# Side chains at the interface of a minibinder and a DUF3387 protein

The target, a bacterial DUF3387 domain-containing protein (possibly one domain of it): MSPAAQQCEIELSKKEELQVKKLSKDLMEKLKNEKLVLDWRKRQQSRAQVRLTIEDVLDKGLPGIYIPELYQKKCDAVYQHVYESYYGAGKSVYA

The starting design, an 86-residue minibinder: NNNSKEKANFYLLHLAILGLILQFVIEAKMAKLGYSAKTEKAMSAAYMSFLKKAAPKAKGGEEPSDEDLDEAIKELKKKYLAAAKA

Co-folded model of the target and the binder:
């Protein structure tokens, strides 16, 4: 088998692209409509619900590959973006 | 009666979430092939480059359209796969 065959294994299929897009939409919908309540950042129970929602959606929606360190890194990164984006004055955390 | 300036930057948040999910899927595929920590750093740099480029285009309170998401996936895939080869 050639290196070209290995590169094909890394590329996403059309199905996987659609799964990634759908998962991002599902998470955004749940956060905006159900979990990002007024002053959620001031309440420990609301913060916990946001984190659990992120973890639950990503766990159920991602391809069935269990890589615990990578999964935790991604959940933490998503939570941080949500925490900073809801409070923001329209500025990016990466600008 | 909040205006768009007081809301979170949902445009950038949605793109950030999309990029992190996509990065995870590609990294998971690469991990099964035995790719190194150097590759992980290169992919994270590509992700940050994408977000920095997207930040000036952010619209207060408005999420990306379905077409914006498709374009972001195409751009991120190219950046991530190029980083994986480096």
């Amino acid at each position: 088998m050639s290196p070209a065959a290995q590169q094909c294994e890394i590329e996403l299929s059309k199905k996987e692209e659609l799964q990634v897009k759908k998962l991002s939409k599902d998470l955004m919908e749940k956060l905006k409509n159900e979990k990002l309540v007024l002053d959620w950042r001031k309440r420990q129970q609301s913060r916990a619900q946001v984190r659990l929602t992120i973890e639950d959606v990503l766990d159920k929606g991602l391809p069935g590959i269990y890589i615990p360190e990578l999964y935790q890194k991604k959940c933490d990164a998503v939570y941080q973006h949500v925490y900073e984006s809801y409070y923001g004055a329209g500025k990016s955390v990466y600008a | 009666n909040n205006n768009s300036k007081e809301k979170a930057n949902f445009y950038l948040l949605h793109l950030a979430i999309l990029g992190l999910i996509l990065q995870f899927v590609i990294e998971a595929k690469m991990a099964k092939l035995g790719y190194s920590a150097k590759t992980e750093k290169a992919m994270s740099a590509a992700y940050m480059s994408f977000l920095k480029k997207a930040a000036p285009k952010a619209k207060g309170g408005e999420e990306p359209s379905d077409e914006d998401l498709d374009e972001a996936i195409k751009e991120l895939k190219k950046k991530y796969l190029a980083a994986a080869k480096a």

The site is mostly helical. Binder helix 1 lays nonpolar side chains against target V20, L27, M28, L58 and V78, and runs past target K74 and H81. Binder helix 3 meets the charged target residues E17, K21 and K25, and both helices reach a target loop containing I10, E11 and L12. Helix 2 makes little contact.

Every structure and effect on binding here is a computed prediction, and none has been measured. Each candidate makes substitutions in the current lead, the best design so far, and is compared with it.

## L51D and L81R

If L51D and L81R are tested together, the candidate is predicted to come out behind the current lead, here the starting design. In helix 2, L51 only grazes target H81, and aspartate makes no lasting contact. In helix 3, L81 packs against target I10 and E11; arginine forms a salt bridge with E11 but leaves I10, as does binder M30. Uncovering that nonpolar side chain may be costly, though either substitution could be responsible.

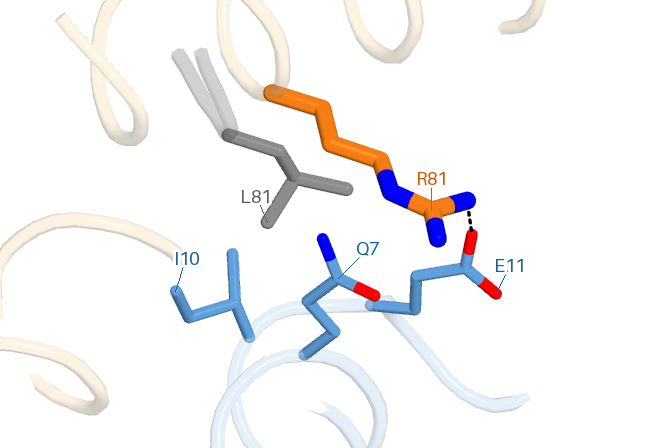
L81R beside target Q7, I10 and E11, with the old side chain in gray, the new one in orange and target residues in blue. Throughout, dashed lines are the polar contacts of just the one model drawn; only those that persist from model to model count as bonds in the text.

## E6N and L33M

As a result of E6N and L33M, predicted affinity holds about steady. Asparagine at loop position 6 rests against target Y86, which glutamate hardly reaches. At 33 in helix 1, methionine covers target I10 as leucine does, a conservative exchange of greasy side chains. Neither is kept.

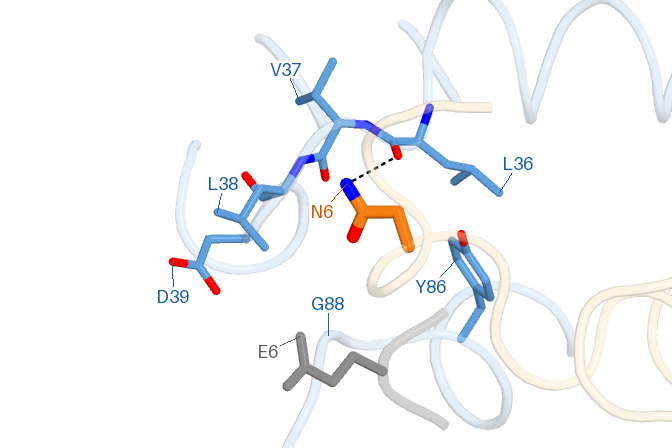
E6N with target L36, D39 and Y86 among the residues drawn, and the old binder overlaid on the new pose.

## L33K

With L33K alone, the binder is expected to perform much like the current lead. Lysine gives up leucine's packing on target I10 and just brushes target E9. Position 33 appears tolerant, perhaps because other binder residues also cover I10. The lead is unchanged.

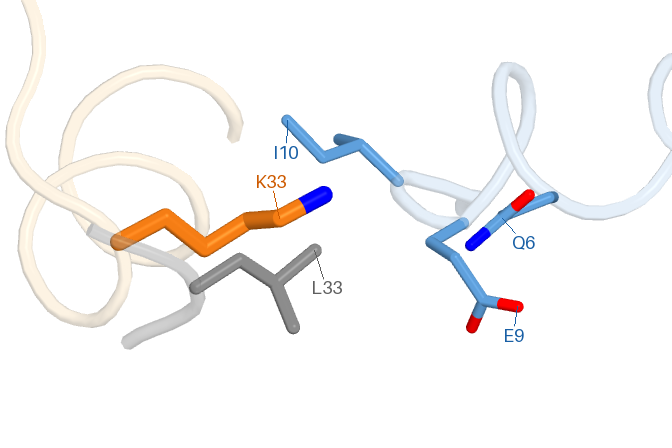
L33K near target Q6, E9 and I10.

## L20E and L33K

Should the binder carry L20E and L33K, its predicted affinity rises. In helix 1, L20 packs against target A77 and V78. Glutamate preserves that packing while adding a salt bridge to target K74 and a hydrogen bond to target H81. Binder Y47 also gains a hydrogen bond to H81, whereas K33 only skims target Q7.

Since L33K alone makes little difference, L20E is the likely source of the gain. Its methylene groups suit the nonpolar surface, and its carboxylate suits the polar residues on either side. Both substitutions pass into the new lead.

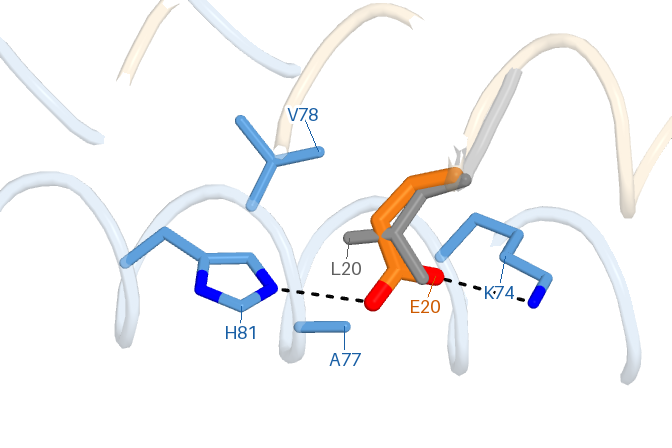
L20E among target K74, A77, V78 and H81.

## L22F

The L22F variant is predicted to engage the target about as strongly as the current lead. Leucine in helix 1 touches target L12 and V20, while phenylalanine retains only L12. Binder K77 regains packing on target E17, but the salt bridge from binder E40 to target K73 disappears. The larger ring brings no evident benefit, so leucine stays.

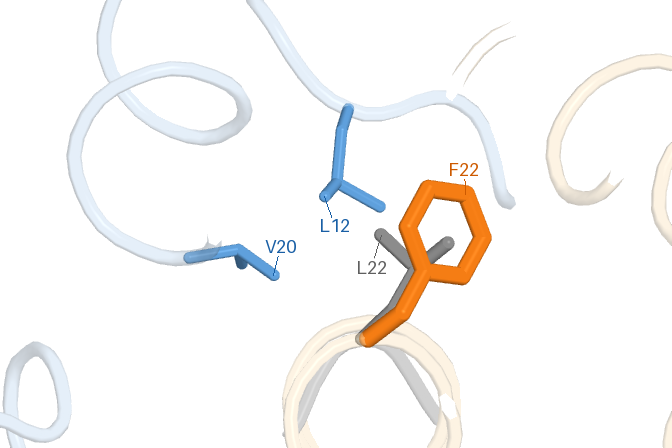
L22F next to target L12 and V20.

## E20S

If E20S is tested, it should fall behind the current lead in predicted binding. Serine still touches target V78 but loses glutamate's bonds to target K74 and H81, and binder Q23 loses its hydrogen bond to K74. A short, uncharged side chain apparently cannot span these partners. Glutamate is retained.

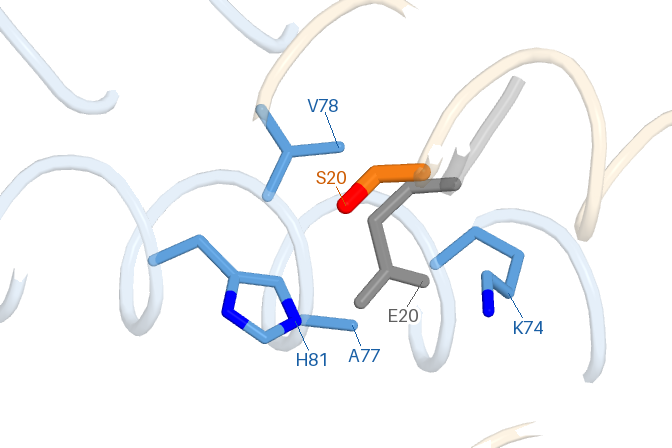
E20S with target K74, A77, V78 and H81.

## E20K

With E20K, computed affinity decreases. Lysine makes neither of glutamate's polar bonds and scarcely reaches target V78. The binder shifts on the target, and its L13 leaves target H81 and S85. Lysine has ample length, so the likely problem is its positive charge near target K74. The lead stands.

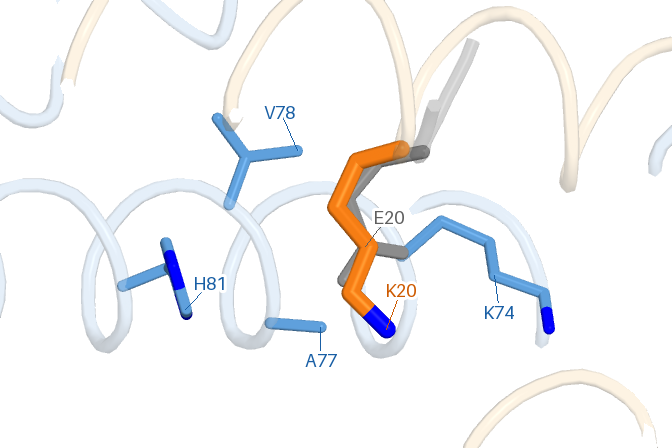
E20K with target K74, A77, V78 and H81.

## A55P

Assessed with A55P, the binder is predicted to underperform the current lead. Alanine in helix 2 makes only glancing contact with target Y94, and proline makes no stable contact, so the interface explains little. Proline lacks a backbone amide hydrogen and may disturb this helix. Alanine stays.

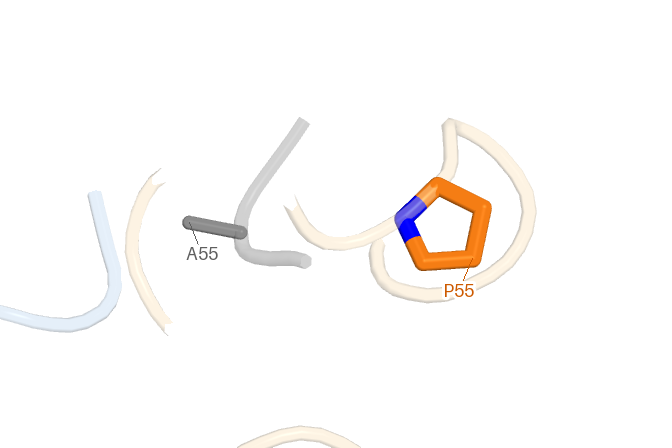
A55P with the old binder overlaid on the new pose and no target residue near enough to draw.

## K85N

Should the binder carry K85N, its affinity is expected to rise. At the end of helix 3, lysine has no consistent partner. Asparagine packs against target I10 and hydrogen-bonds to its backbone. Binder A84 also settles on I10, and binder K29 bonds to the backbone of target E11, although binder V25 and I26 leave target L12.

Loops often expose backbone groups, and a short amide is well suited to pairing with them, which plausibly explains the gain. K85N joins the lead.

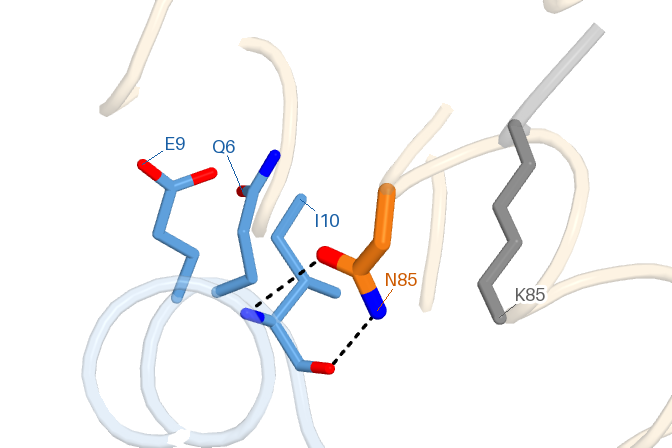
K85N near target Q6, E9 and I10, with the old binder overlaid on the new pose.

## N9Q and A31I

The variant with N9Q and A31I binds less strongly than the current lead in the prediction. Loop residue N9 pairs backbone to backbone with target S85; glutamine also bonds to the S85 backbone and adds packing on S85 and Y86. In helix 1, isoleucine packs on target I67, which alanine only approaches. However, binder A8 leaves target Y86 and binder L22 leaves target L12. Bulkier side chains may displace existing contacts, but their effects cannot be separated, and both are dropped.

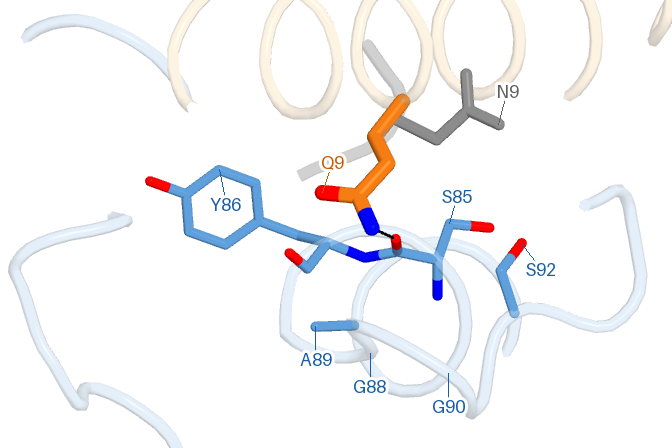
N9Q with nearby target residues including S85, Y86 and G88.

## L81K

If L81K is tested, it is expected to trail the current lead. Lysine forms a salt bridge with target E11 but abandons leucine's packing on I10 and E11. Binder K29 also loses its hold on both residues. This echoes L81R without a second substitution, suggesting that an exposed salt bridge is a poor trade for nonpolar cover here. Leucine remains.

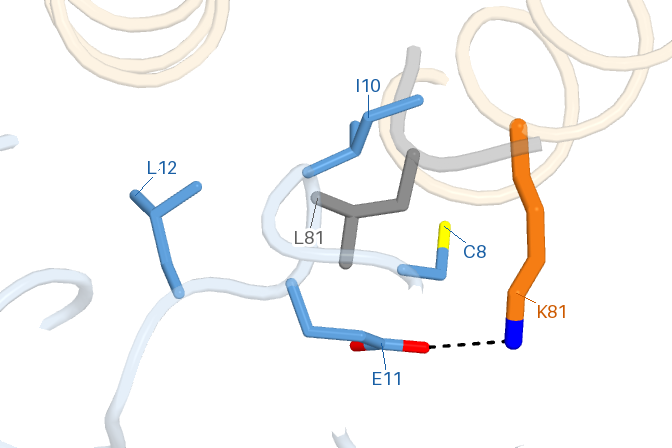
L81K beside target C8, I10, E11 and L12.

## E63N

As a result of E63N, modelled affinity is roughly unchanged. This loop glutamate packs on target M28 and K32 and forms a salt bridge with the latter. Asparagine offers a hydrogen bond to the same lysine, so a neutral polar partner seems sufficient. The lead keeps glutamate.

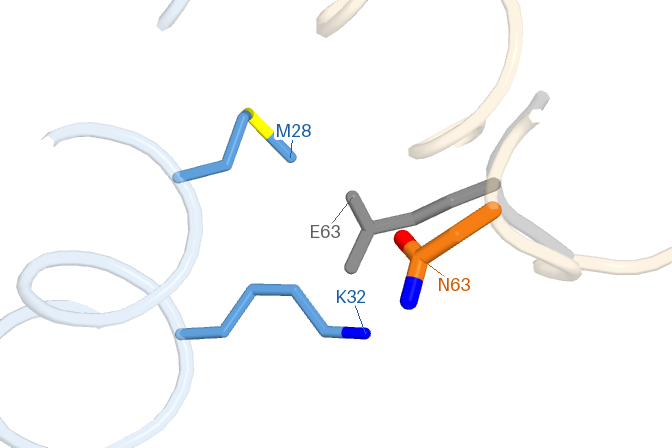
E63N near target M28 and K32.

## K32P

With K32P, the binder is predicted to perform about like the current lead. Neither lysine nor proline at this late position in helix 1 touches the target consistently, though binder K29 gains packing on target E11. The contacts do not explain why proline is tolerated here and not at 55. It is not adopted.

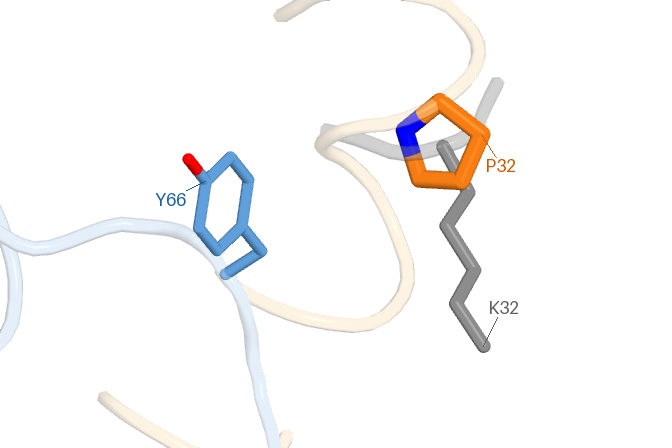
Binder K32P near target Y66.

## A16H and M30R

Should the binder carry A16H and M30R, both in helix 1, its predicted affinity falls. Histidine keeps alanine's packing on target H81 and adds a hydrogen bond, while arginine touches target I10 as methionine does. Elsewhere, binder A8 leaves target Y86, and binder N9 loses its backbone pairing with target S85, bonding there differently. Crowding at 16 or charge beside I10 could be the cause. Neither substitution is kept.

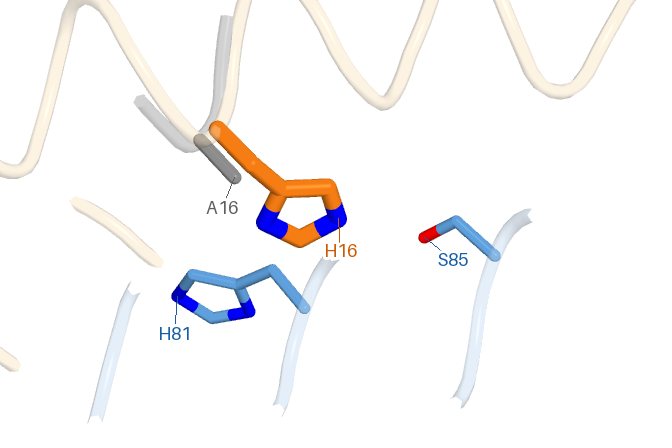
A16H beside target H81 and S85.

## E20L and I26L

The variant with E20L and I26L is expected to engage the target less strongly than the current lead. Leucine at 20 packs on target V78 and H81 but cannot make glutamate's bonds to K74 and H81. Further along helix 1, L26 packs on target I10 and L12, where isoleucine only grazes I10. The result fits the earlier preference for glutamate at 20, although I26L is not tested alone. Both are discarded.

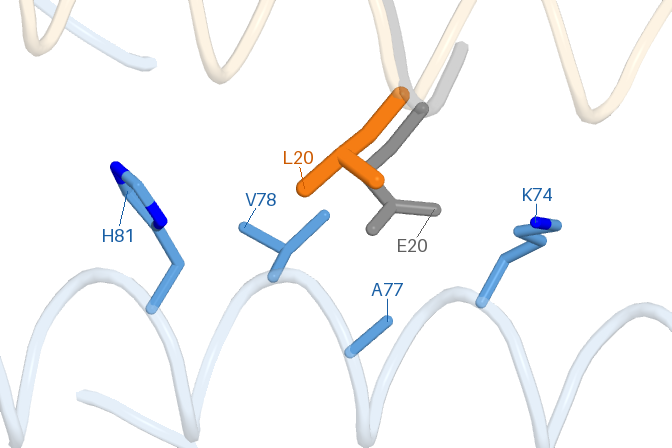
E20L among target K74, A77, V78 and H81.

## L69F and L81E

If L69F and L81E, both in helix 3, are tested, the prediction puts the candidate far behind the current lead. L69 lies against target K21 and K25, while phenylalanine retains only K21. Glutamate at 81 packs on target E9 and I10 and bonds to the I10 backbone, but leaves E11.

A negative charge near these target glutamates may be unfavorable, and the rigid ring may fit poorly across the lysines. Either could contribute to the large drop, and neither is kept.

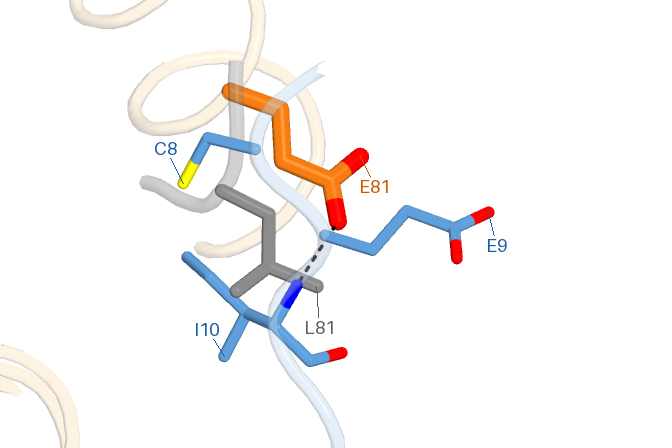
L81E near target C8, E9 and I10, with the old binder overlaid on the new pose.

## The resulting design

The best design carries L20E, L33K and K85N. It is predicted to bind far better than the starting design, with a confidently modelled interface.

Its sequence: NNNSKEKANFYLLHLAILGEILQFVIEAKMAKKGYSAKTEKAMSAAYMSFLKKAAPKAKGGEEPSDEDLDEAIKELKKKYLAAANA

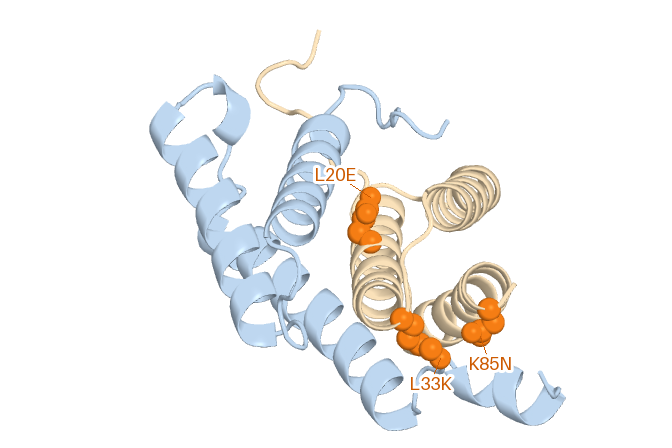
The whole final complex, with the target in pale blue, the binder in pale orange and side chains that differ from the start as orange spheres.

## What this target wants

The modelled interface rests on helix 1. Binder F10, L13, I17, L18, I21 and F24 cover a largely nonpolar surface that includes target V20, M28, L58, L62 and V82. Binder E27, D66, D70 and K77 add salt bridges to target K74, K21, K25 and E17. These positions are never varied, so their importance is inferred from contacts alone.

The predictions favor glutamate at binder position 20, where it packs on target V78 while reaching both K74 and H81. Beside the target's I10 loop, they favor leucine at 81 and a backbone-binding asparagine at 85. Binder positions 22, 32, 33 and 63 tolerate the substitutions tried.

The predictions argue against a short or positive side chain at 20, proline at 55, and charge at 81, most clearly lysine. They also caution against adding a bond or extra bulk at the expense of packing already in place.